Substitutions in a minibinder against the bacterial UPF0102 protein EYQ54_06075

Target sequence (possibly one domain of the protein): MGYPRASSRCGPVEFTVTSQPPTGSRSPVSTPASASHLALGAEGEARAARYLESKGYRIVARNVRAGGVELDLILRRGRTVIFVEVKTRRSLRFGPPELAVNAPKRARLVVGAAAWLREHGRGIDRARFDVIAWQVRGRGEEEDQWHVRHFENAFEANE

Starting binder: QRELTIAELFRQMRRVLELFERELARAAARGGGDSEEFRRDRREFERLRDEFVELYREFARRNR

Folding the sequences together gives this model.
């Protein structure tokens, strides 16, 4: 009996189902090429959470609804709360990442943030909106490479 | 400014809602006002505006 496969990383792999049967196998079955964009979005959010924790932010909520709006990640640092929108795309377009958060989406996000602060804003006296943008590149058979850009205060372009 | 005070956040909310309303007005002017997508967006705008008003009133009462 050899050693466990390195890619599994799971200790009890021998008597545990080998893959994630409940969630992964239940995906909405996309058609041939494109199921990956839904899975890619969920992976991007998970990666954003890990990235932000590595930068010292404390994540206090994920995928919550407030004011009838879904908010991707909410972080706290001291008396500041940061609302983070996560965007992920498989793209080779060079140039600045797209910040296409149009006015309807911005309106939803700011109202959702204010609603969340009404319920959870004790000790908070400042707020910020950030975007985490992932660009995902795969070349041939190589594992995907994920490149992060973190745009602080992403809704304050020019006044 | 990297971080907004809560009062500045409410001012930003008002401005963003104004932009959304302007986009709805432009869509209606282009003849899109009869679509289901437009009606859905208009209802969403009205809901967000009403929520903003209530949140702002509560903020104003508590901002002491």
């Amino acid at each position: 009996m050899g050693y466990p496969r390195a890619s599994s990383r799971c200790g009890p792999v021998e008597f545990t189902v080998t893959s994630q049967p409940p969630t992964g196998s239940r995906s909405p079955v996309s058609t041939p090429a494109s199921a990956s964009h839904l899975a890619l979005g969920a992976e991007g959010e998970a990666r954003a959470a890990r990235y932000l924790e590595s930068k010292g932010y404390r994540i206090v909520a994920r995928n919550v609804r407030a004011g009838g709006v879904e908010l991707d990640l909410i972080l706290r640092r001291g008396r500041t709360v940061i609302f983070v929108e996560v965007k992920t795309r498989r793209s080779l377009r060079f140039g600045p990442p797209e910040l296409a958060v149009n006015a309807p989406k911005r309106a939803r996000l700011v109202v959702g943030a204010a609603a969340w602060l009404r319920e959870h804003g004790r000790g908070i006296d400042r707020a910020r909106f950030d975007v985490i943008a992932w660009q995902v590149r795969g070349r041939g058979e190589e594992e995907d490479q994920w490149h992060v850009r973190h745009f602080e205060n992403a809704f304050e372009a020019n006044e | 400014q990297r971080e907004l005070t809560i009062a500045e956040l409410f001012r930003q909310m008002r401005r963003v809602l104004e932009l959304f309303e302007r986009e709805l007005a432009r869509a209606a002017a282009r003849g899109g006002g009869d679509s289901e997508e437009f009606r859905r967006d208009r209802r969403e705008f009205e809901r967000l505006r009403d929520e903003f008003v209530e949140l702002y009133r509560e903020f104003a009462r508590r901002n002491r």

The binder's two helices lie against the target helix running through Ala107, Val111 and Ala114, while its N-terminal loop pairs with the target strand at Ala127. Every structure and binding effect here is computed, and none is measured. Each mutant is built on the baseline, the best design so far, and compared with it. Substituted residues are always the binder's.

1. Glu23, in the first helix, only grazes target Ala103 and Pro104. Would the Glu23 to Gln mutant bind less well than the baseline? Prediction: No, about as well. Gln23 settles against target Pro104, but the charge at this peripheral position seems to matter little. The baseline stays.

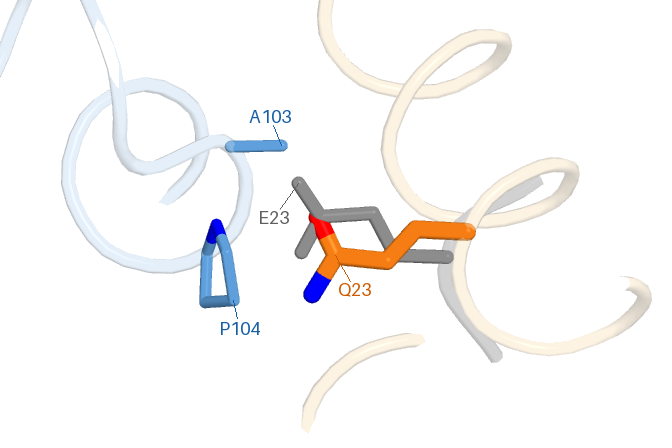
Glu23 to Gln near target Ala103 and Pro104, with the old side chain gray, the new one orange and target residues blue. The close-ups each come from a single predicted structure, whose polar contacts are dashed; the text goes by what most predictions agree on, which may be fewer bonds.

2. In the loop, Glu3 forms salt bridges with target Arg77 and Arg128 and hydrogen-bonds to Thr80; Thr5 brushes target Asp125 and Arg126. With Glu3 to Gln and Thr5 to His, would the complex be more or less stable? Prediction: Less stable. Gln3 keeps the hydrogen bond but loses the salt bridges, and His5 remains marginal. Removing an acid from among arginines is the likely cost, though neither substitution is tested alone. Both are dropped.

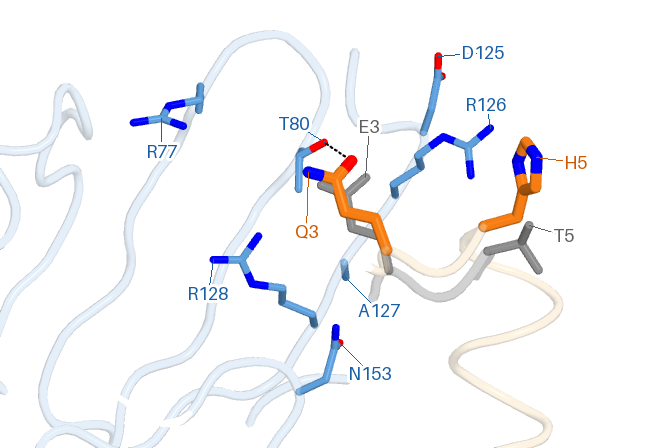
Glu3 to Gln and Thr5 to His, with target Arg77, Thr80, Asp125, Arg126 and Arg128.

3. In the first helix, Ile6 rests on target Asp125 and Arg126, and Leu17 skims target Ala107. In the second, Arg47 hydrogen-bonds to the backbone of target Gly67 and Gly68. After Ile6 to Val, Leu17 to Arg and Arg47 to Lys, does the binder attach better? Prediction: No, far less well. No reliable bound arrangement emerges, so contacts cannot explain the loss. A charge at position 17, beside a nonpolar surface, is one suspect. The baseline stays.

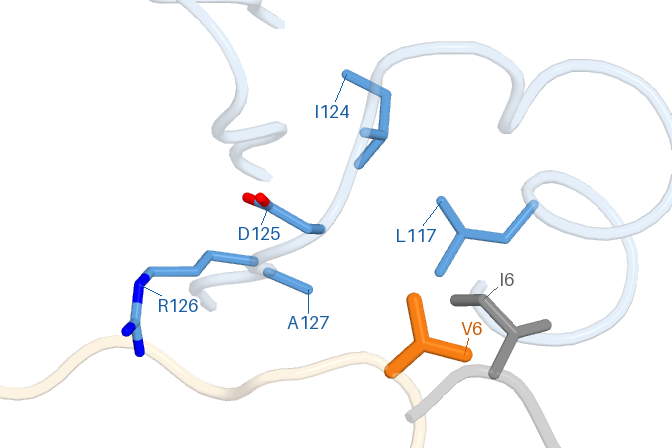
Ile6 to Val, with target Leu117, Ile124, Asp125 and Arg126.

4. Along the first helix, Met13 covers target Val110, Val111 and Ala114, and Phe20 covers target Pro104 and Ala107. Should a mutant with Met13 to Ile and Phe20 to Met bind worse than the baseline? Prediction: Yes, far worse. The binder shifts, Ile13 misses target Val111, and Met20 leaves target Pro104 and makes only glancing contacts. A branched side chain at 13 and the loss of the ring at 20 may both spoil the fit. Neither is kept.

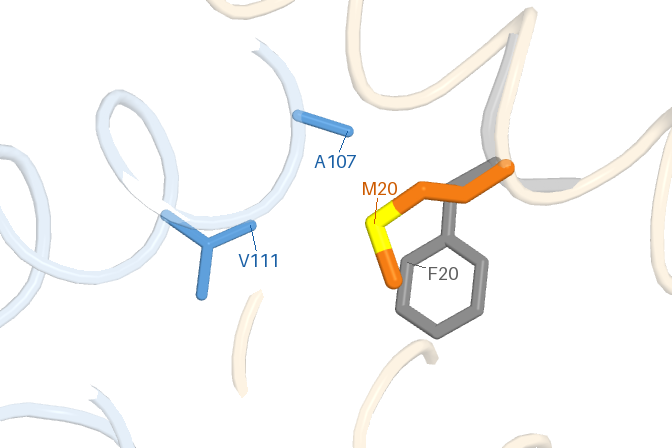
Phe20 to Met near target Ala107 and Val111, with the old binder overlaid on the new pose.

5. Leu9, in the first helix, touches target Phe129; Leu48, in the second, sits on target Ala107, Arg108 and Val111. Would Leu9 to Arg with Leu48 to Ile mature affinity? Prediction: No, it erodes affinity severely. The model finds no dependable placement for the binder. Arg9 plausibly brings charge into a hydrophobic patch, but Ile48 could share the blame. The baseline stays.

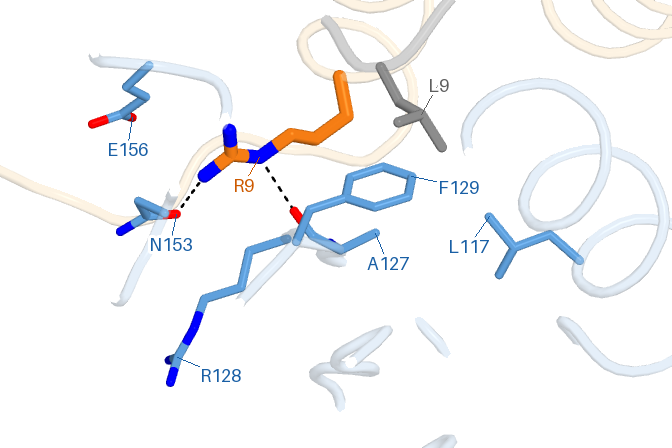
Leu9 to Arg, with target Leu117, Ala127, Arg128 and Phe129.

6. Thr5 lightly touches target Asp125 and Arg126, as Glu23 does target Ala103 and Pro104. Would the mutant with Thr5 to Ile and Glu23 to Asp bind less well than the baseline? Prediction: Yes, much less well. Ile5 presses on target Asp125 and Arg126 while Asp23 stays peripheral, but the binder moves and its Glu3 loses hold of target Thr80 and Arg126. The added packing may come at the expense of the loop's seating. Both are dropped.

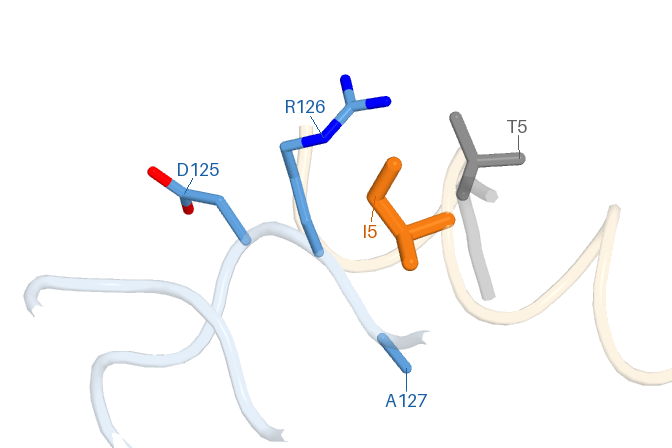
Thr5 to Ile near target Asp125, Arg126 and Ala127, with the old binder overlaid on the new pose.

7. Arg62, near the end of the second helix, just reaches target Arg118. With Arg62 to Lys, would the complex be more or less stable? Prediction: About equally stable. Lys62 makes no lasting contact, but there was probably little to lose. Binder Ile6 gains a backbone hydrogen bond to target Asp125 without evident benefit. The baseline stays.

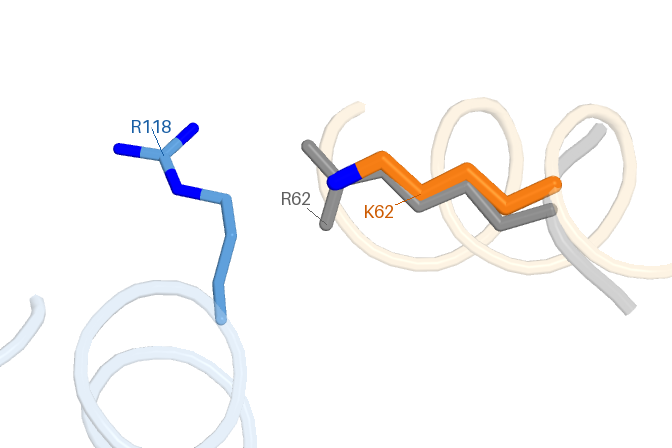
Arg62 to Lys, with target Arg118.

8. Glu3 pairs with target Arg77 and Arg128, Leu9 touches target Phe129, and Val16, in the first helix, meets target Arg106 and Ala107. After Glu3 to Asp, Leu9 to Phe and Val16 to Ala, does the binder attach better? Prediction: Yes, it attaches better. Phe9 spreads across target Phe83, Ala113, Leu117, Ala127 and Arg128. Asp3 gives up target Arg77 but holds Arg128 and Thr80, and Ala16 retains target Arg106. A ring filling a largely hydrophobic pocket is the likeliest gain, although it is not isolated. All three enter the baseline.

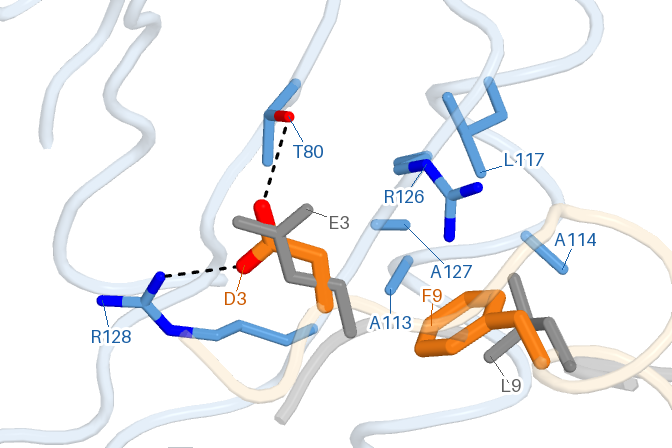
Glu3 to Asp and Leu9 to Phe, with target Thr80, Ala113, Leu117, Ala127 and Arg128.

9. Ile6 lies against target Asp125 and Arg126, and Glu23 now rests on target Ala103. Should a mutant with Ile6 to Leu and Glu23 to Met bind worse than the baseline? Prediction: No, it should bind better. Leu6 also reaches target Ile124 and makes a backbone hydrogen bond with Asp125, while Met23 only skims target Ala103. That bond did not help in mutant 7, so leucine's nonpolar reach seems the better explanation, though Met23 may contribute. Both are carried forward.

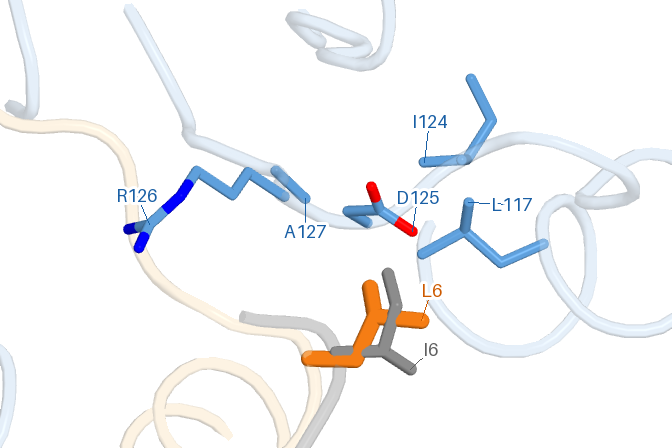
Ile6 to Leu, with target Leu117, Ile124, Asp125 and Arg126.

10. Leu24, in the first helix, leans on Tyr3 near the target's N-terminus. Would Leu24 to Val mature affinity? Prediction: No, it erodes affinity. Val24 has no persistent contact with the target, presumably because it is too short to reach the tyrosine ring. Leu24 is retained.

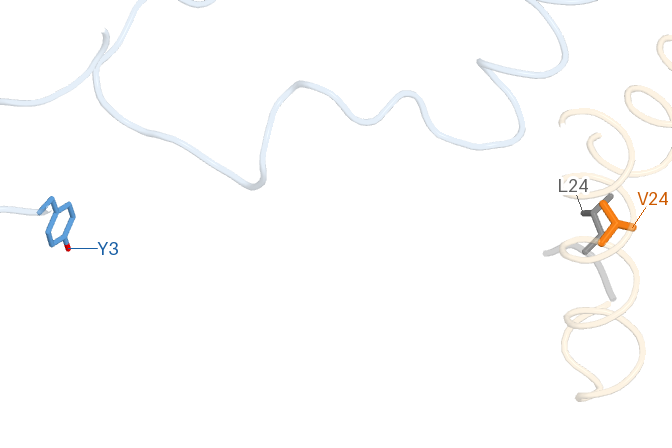
Leu24 to Val, with target Tyr3.

11. In the loop, Arg2 has a backbone hydrogen bond to target Asn153, and Leu4 pairs its backbone with target Ala127. Phe38, in the second helix, contacts target Tyr3. Would the mutant with Arg2 to Lys, Leu4 to Phe and Phe38 to Leu bind less well than the baseline? Prediction: Yes, less well. Phe4 keeps the pairing and adds target Asn153 and Glu156, but Lys2 loses its hydrogen bond and Leu38 lets go of target Tyr3. Binder Asp3 also switches from target Arg128 to Arg126 for its salt bridge. The losses apparently outweigh the new packing, and the baseline stays.

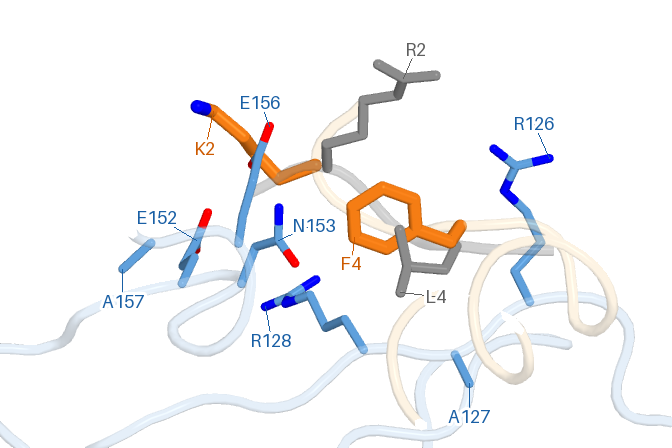
Leu4 to Phe and Arg2 to Lys, with target Ala127, Arg128, Glu152, Asn153 and Glu156.

12. Leu55, in the second helix, spans target Ala114, Ala115 and Arg118. With Leu55 to Ala, would the complex be more or less stable? Prediction: More stable. Ala55 touches only target Ala114, and a few contacts elsewhere lapse. However, binder Leu17 now meets target Val111, Gln12 hydrogen-bonds to target Asn153, and Arg47 bonds to the backbone of target Gly67. The smaller side chain may let the helices seat more comfortably. Ala55 joins the baseline.

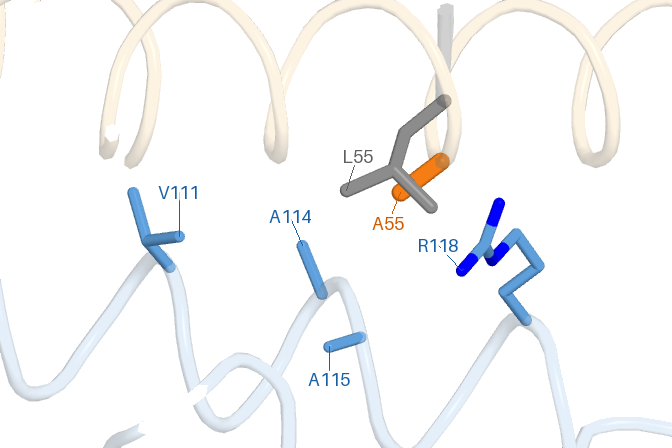
Leu55 to Ala, with target Val111, Ala114, Ala115 and Arg118.

13. Leu4 pairs with target Ala127, Phe20 covers target Pro104 and Ala107, and Glu37, in the second helix, touches target Tyr3. After Leu4 to Phe, Phe20 to Thr and Glu37 to Val, does the binder attach better? Prediction: No, far less well. Thr20 hydrogen-bonds to the backbone of target Ala103 but abandons Pro104, and Val37 loses target Tyr3. Phe4 again accompanies the salt bridge switch at binder Asp3, and binder Gln12 loses target Asn153 and Phe155. Any of these could contribute, and nothing is kept.

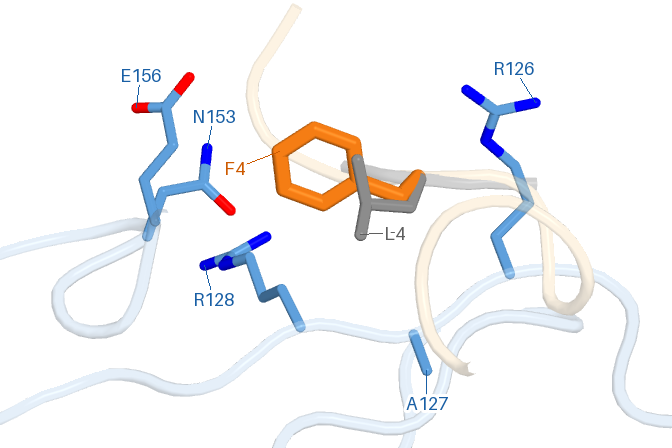
Leu4 to Phe, with target Arg126, Ala127, Arg128 and Asn153.

14. The ring of Phe20 lies over target Pro104 and Ala107. Should the Phe20 to Lys mutant bind worse than the baseline? Prediction: Yes, worse. Lys20 reaches the same residues, but binder Leu24 and Ala27 come away from target Tyr3. Given the Met and Thr mutants too, a broad, rigid ring seems to support this region better than a slender or small side chain. Phe20 stays.

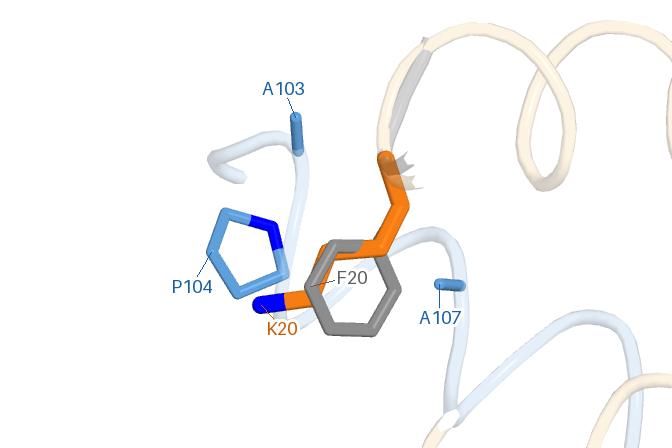
Phe20 to Lys, with target Ala103, Pro104 and Ala107.

15. Glu37 sits against target Tyr3. Would Glu37 to Asp mature affinity? Prediction: No, affinity stays flat. Unlike Val37, Asp37 keeps target Tyr3, and it also touches Pro4. Either acid appears adequate here, and the baseline is unchanged.

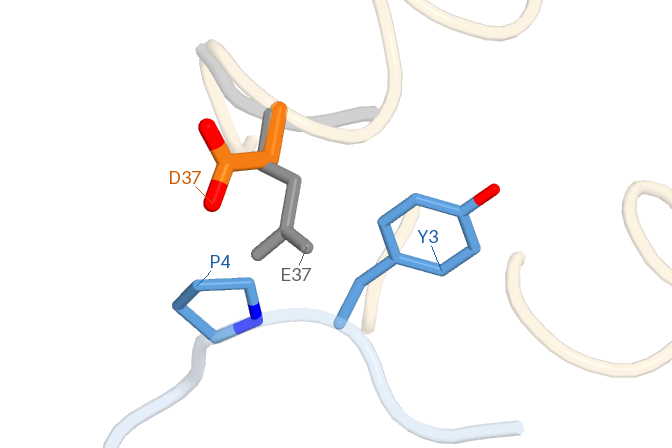
Glu37 to Asp, with target Tyr3 and Pro4.

16. Leu6 nestles against target Leu117 and Ile124 through Arg126, Phe38 contacts target Tyr3, and Leu48 sits on target Ala107, Arg108 and Val111. Would the mutant with Leu6 to Met, Phe38 to Met and Leu48 to Phe bind less well than the baseline? Prediction: Yes, less well. Met6 and Phe48 keep their partners, but Met38 and binder Leu24 both lose target Tyr3. That loss is a plausible cause, though the substitutions are not separated. All are dropped.

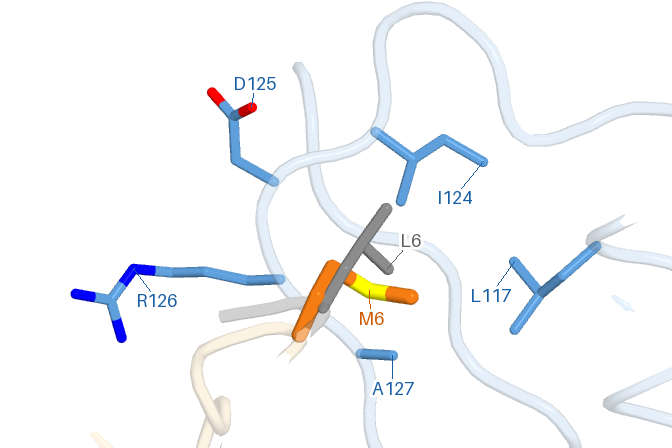
Leu6 to Met, with target Leu117, Ile124, Asp125 and Arg126.

The best design overall is mutant 12, carrying Glu3 to Asp, Ile6 to Leu, Leu9 to Phe, Val16 to Ala, Glu23 to Met and Leu55 to Ala. It is predicted to bind far better than the start, with a confidently modelled interface.

Final binder: QRDLTLAEFFRQMRRALELFERMLARAAARGGGDSEEFRRDRREFERLRDEFVEAYREFARRNR

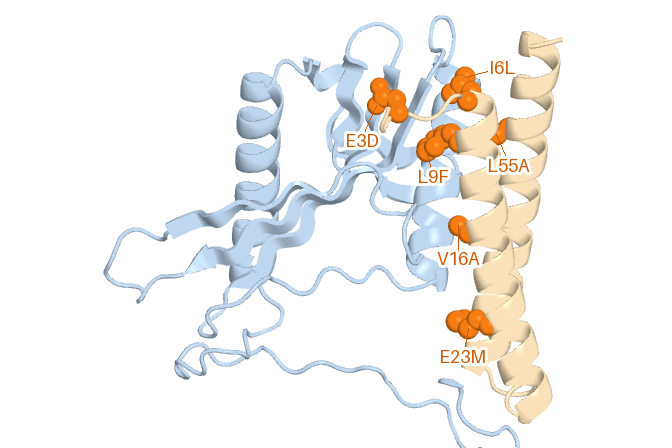
The whole final complex, with the target pale blue, the binder pale orange and side chains that differ from the start as orange spheres.

The predictions favor a nonpolar binder face along the target helix: Phe9 in the pocket by target Phe83 and Leu117, Leu6 beside target Ile124, Met13 and Leu48 on the helix itself, and Phe20 over target Pro104. At position 55 they favor small alanine over leucine. They also favor an acid at binder position 3 facing target Arg128, backbone pairing at position 4, and Leu24, Phe38 and an acid at 37 around target Tyr3. Conservative changes at positions 23 and 62 can be tolerated.

The predictions disfavor shortening Leu24 or replacing Phe20 with lysine, each tested alone. From combined substitutions, and so less certainly, they argue against neutralizing position 3, placing arginine at 9 or 17, enlarging positions 4 or 5, and removing the ring at 38.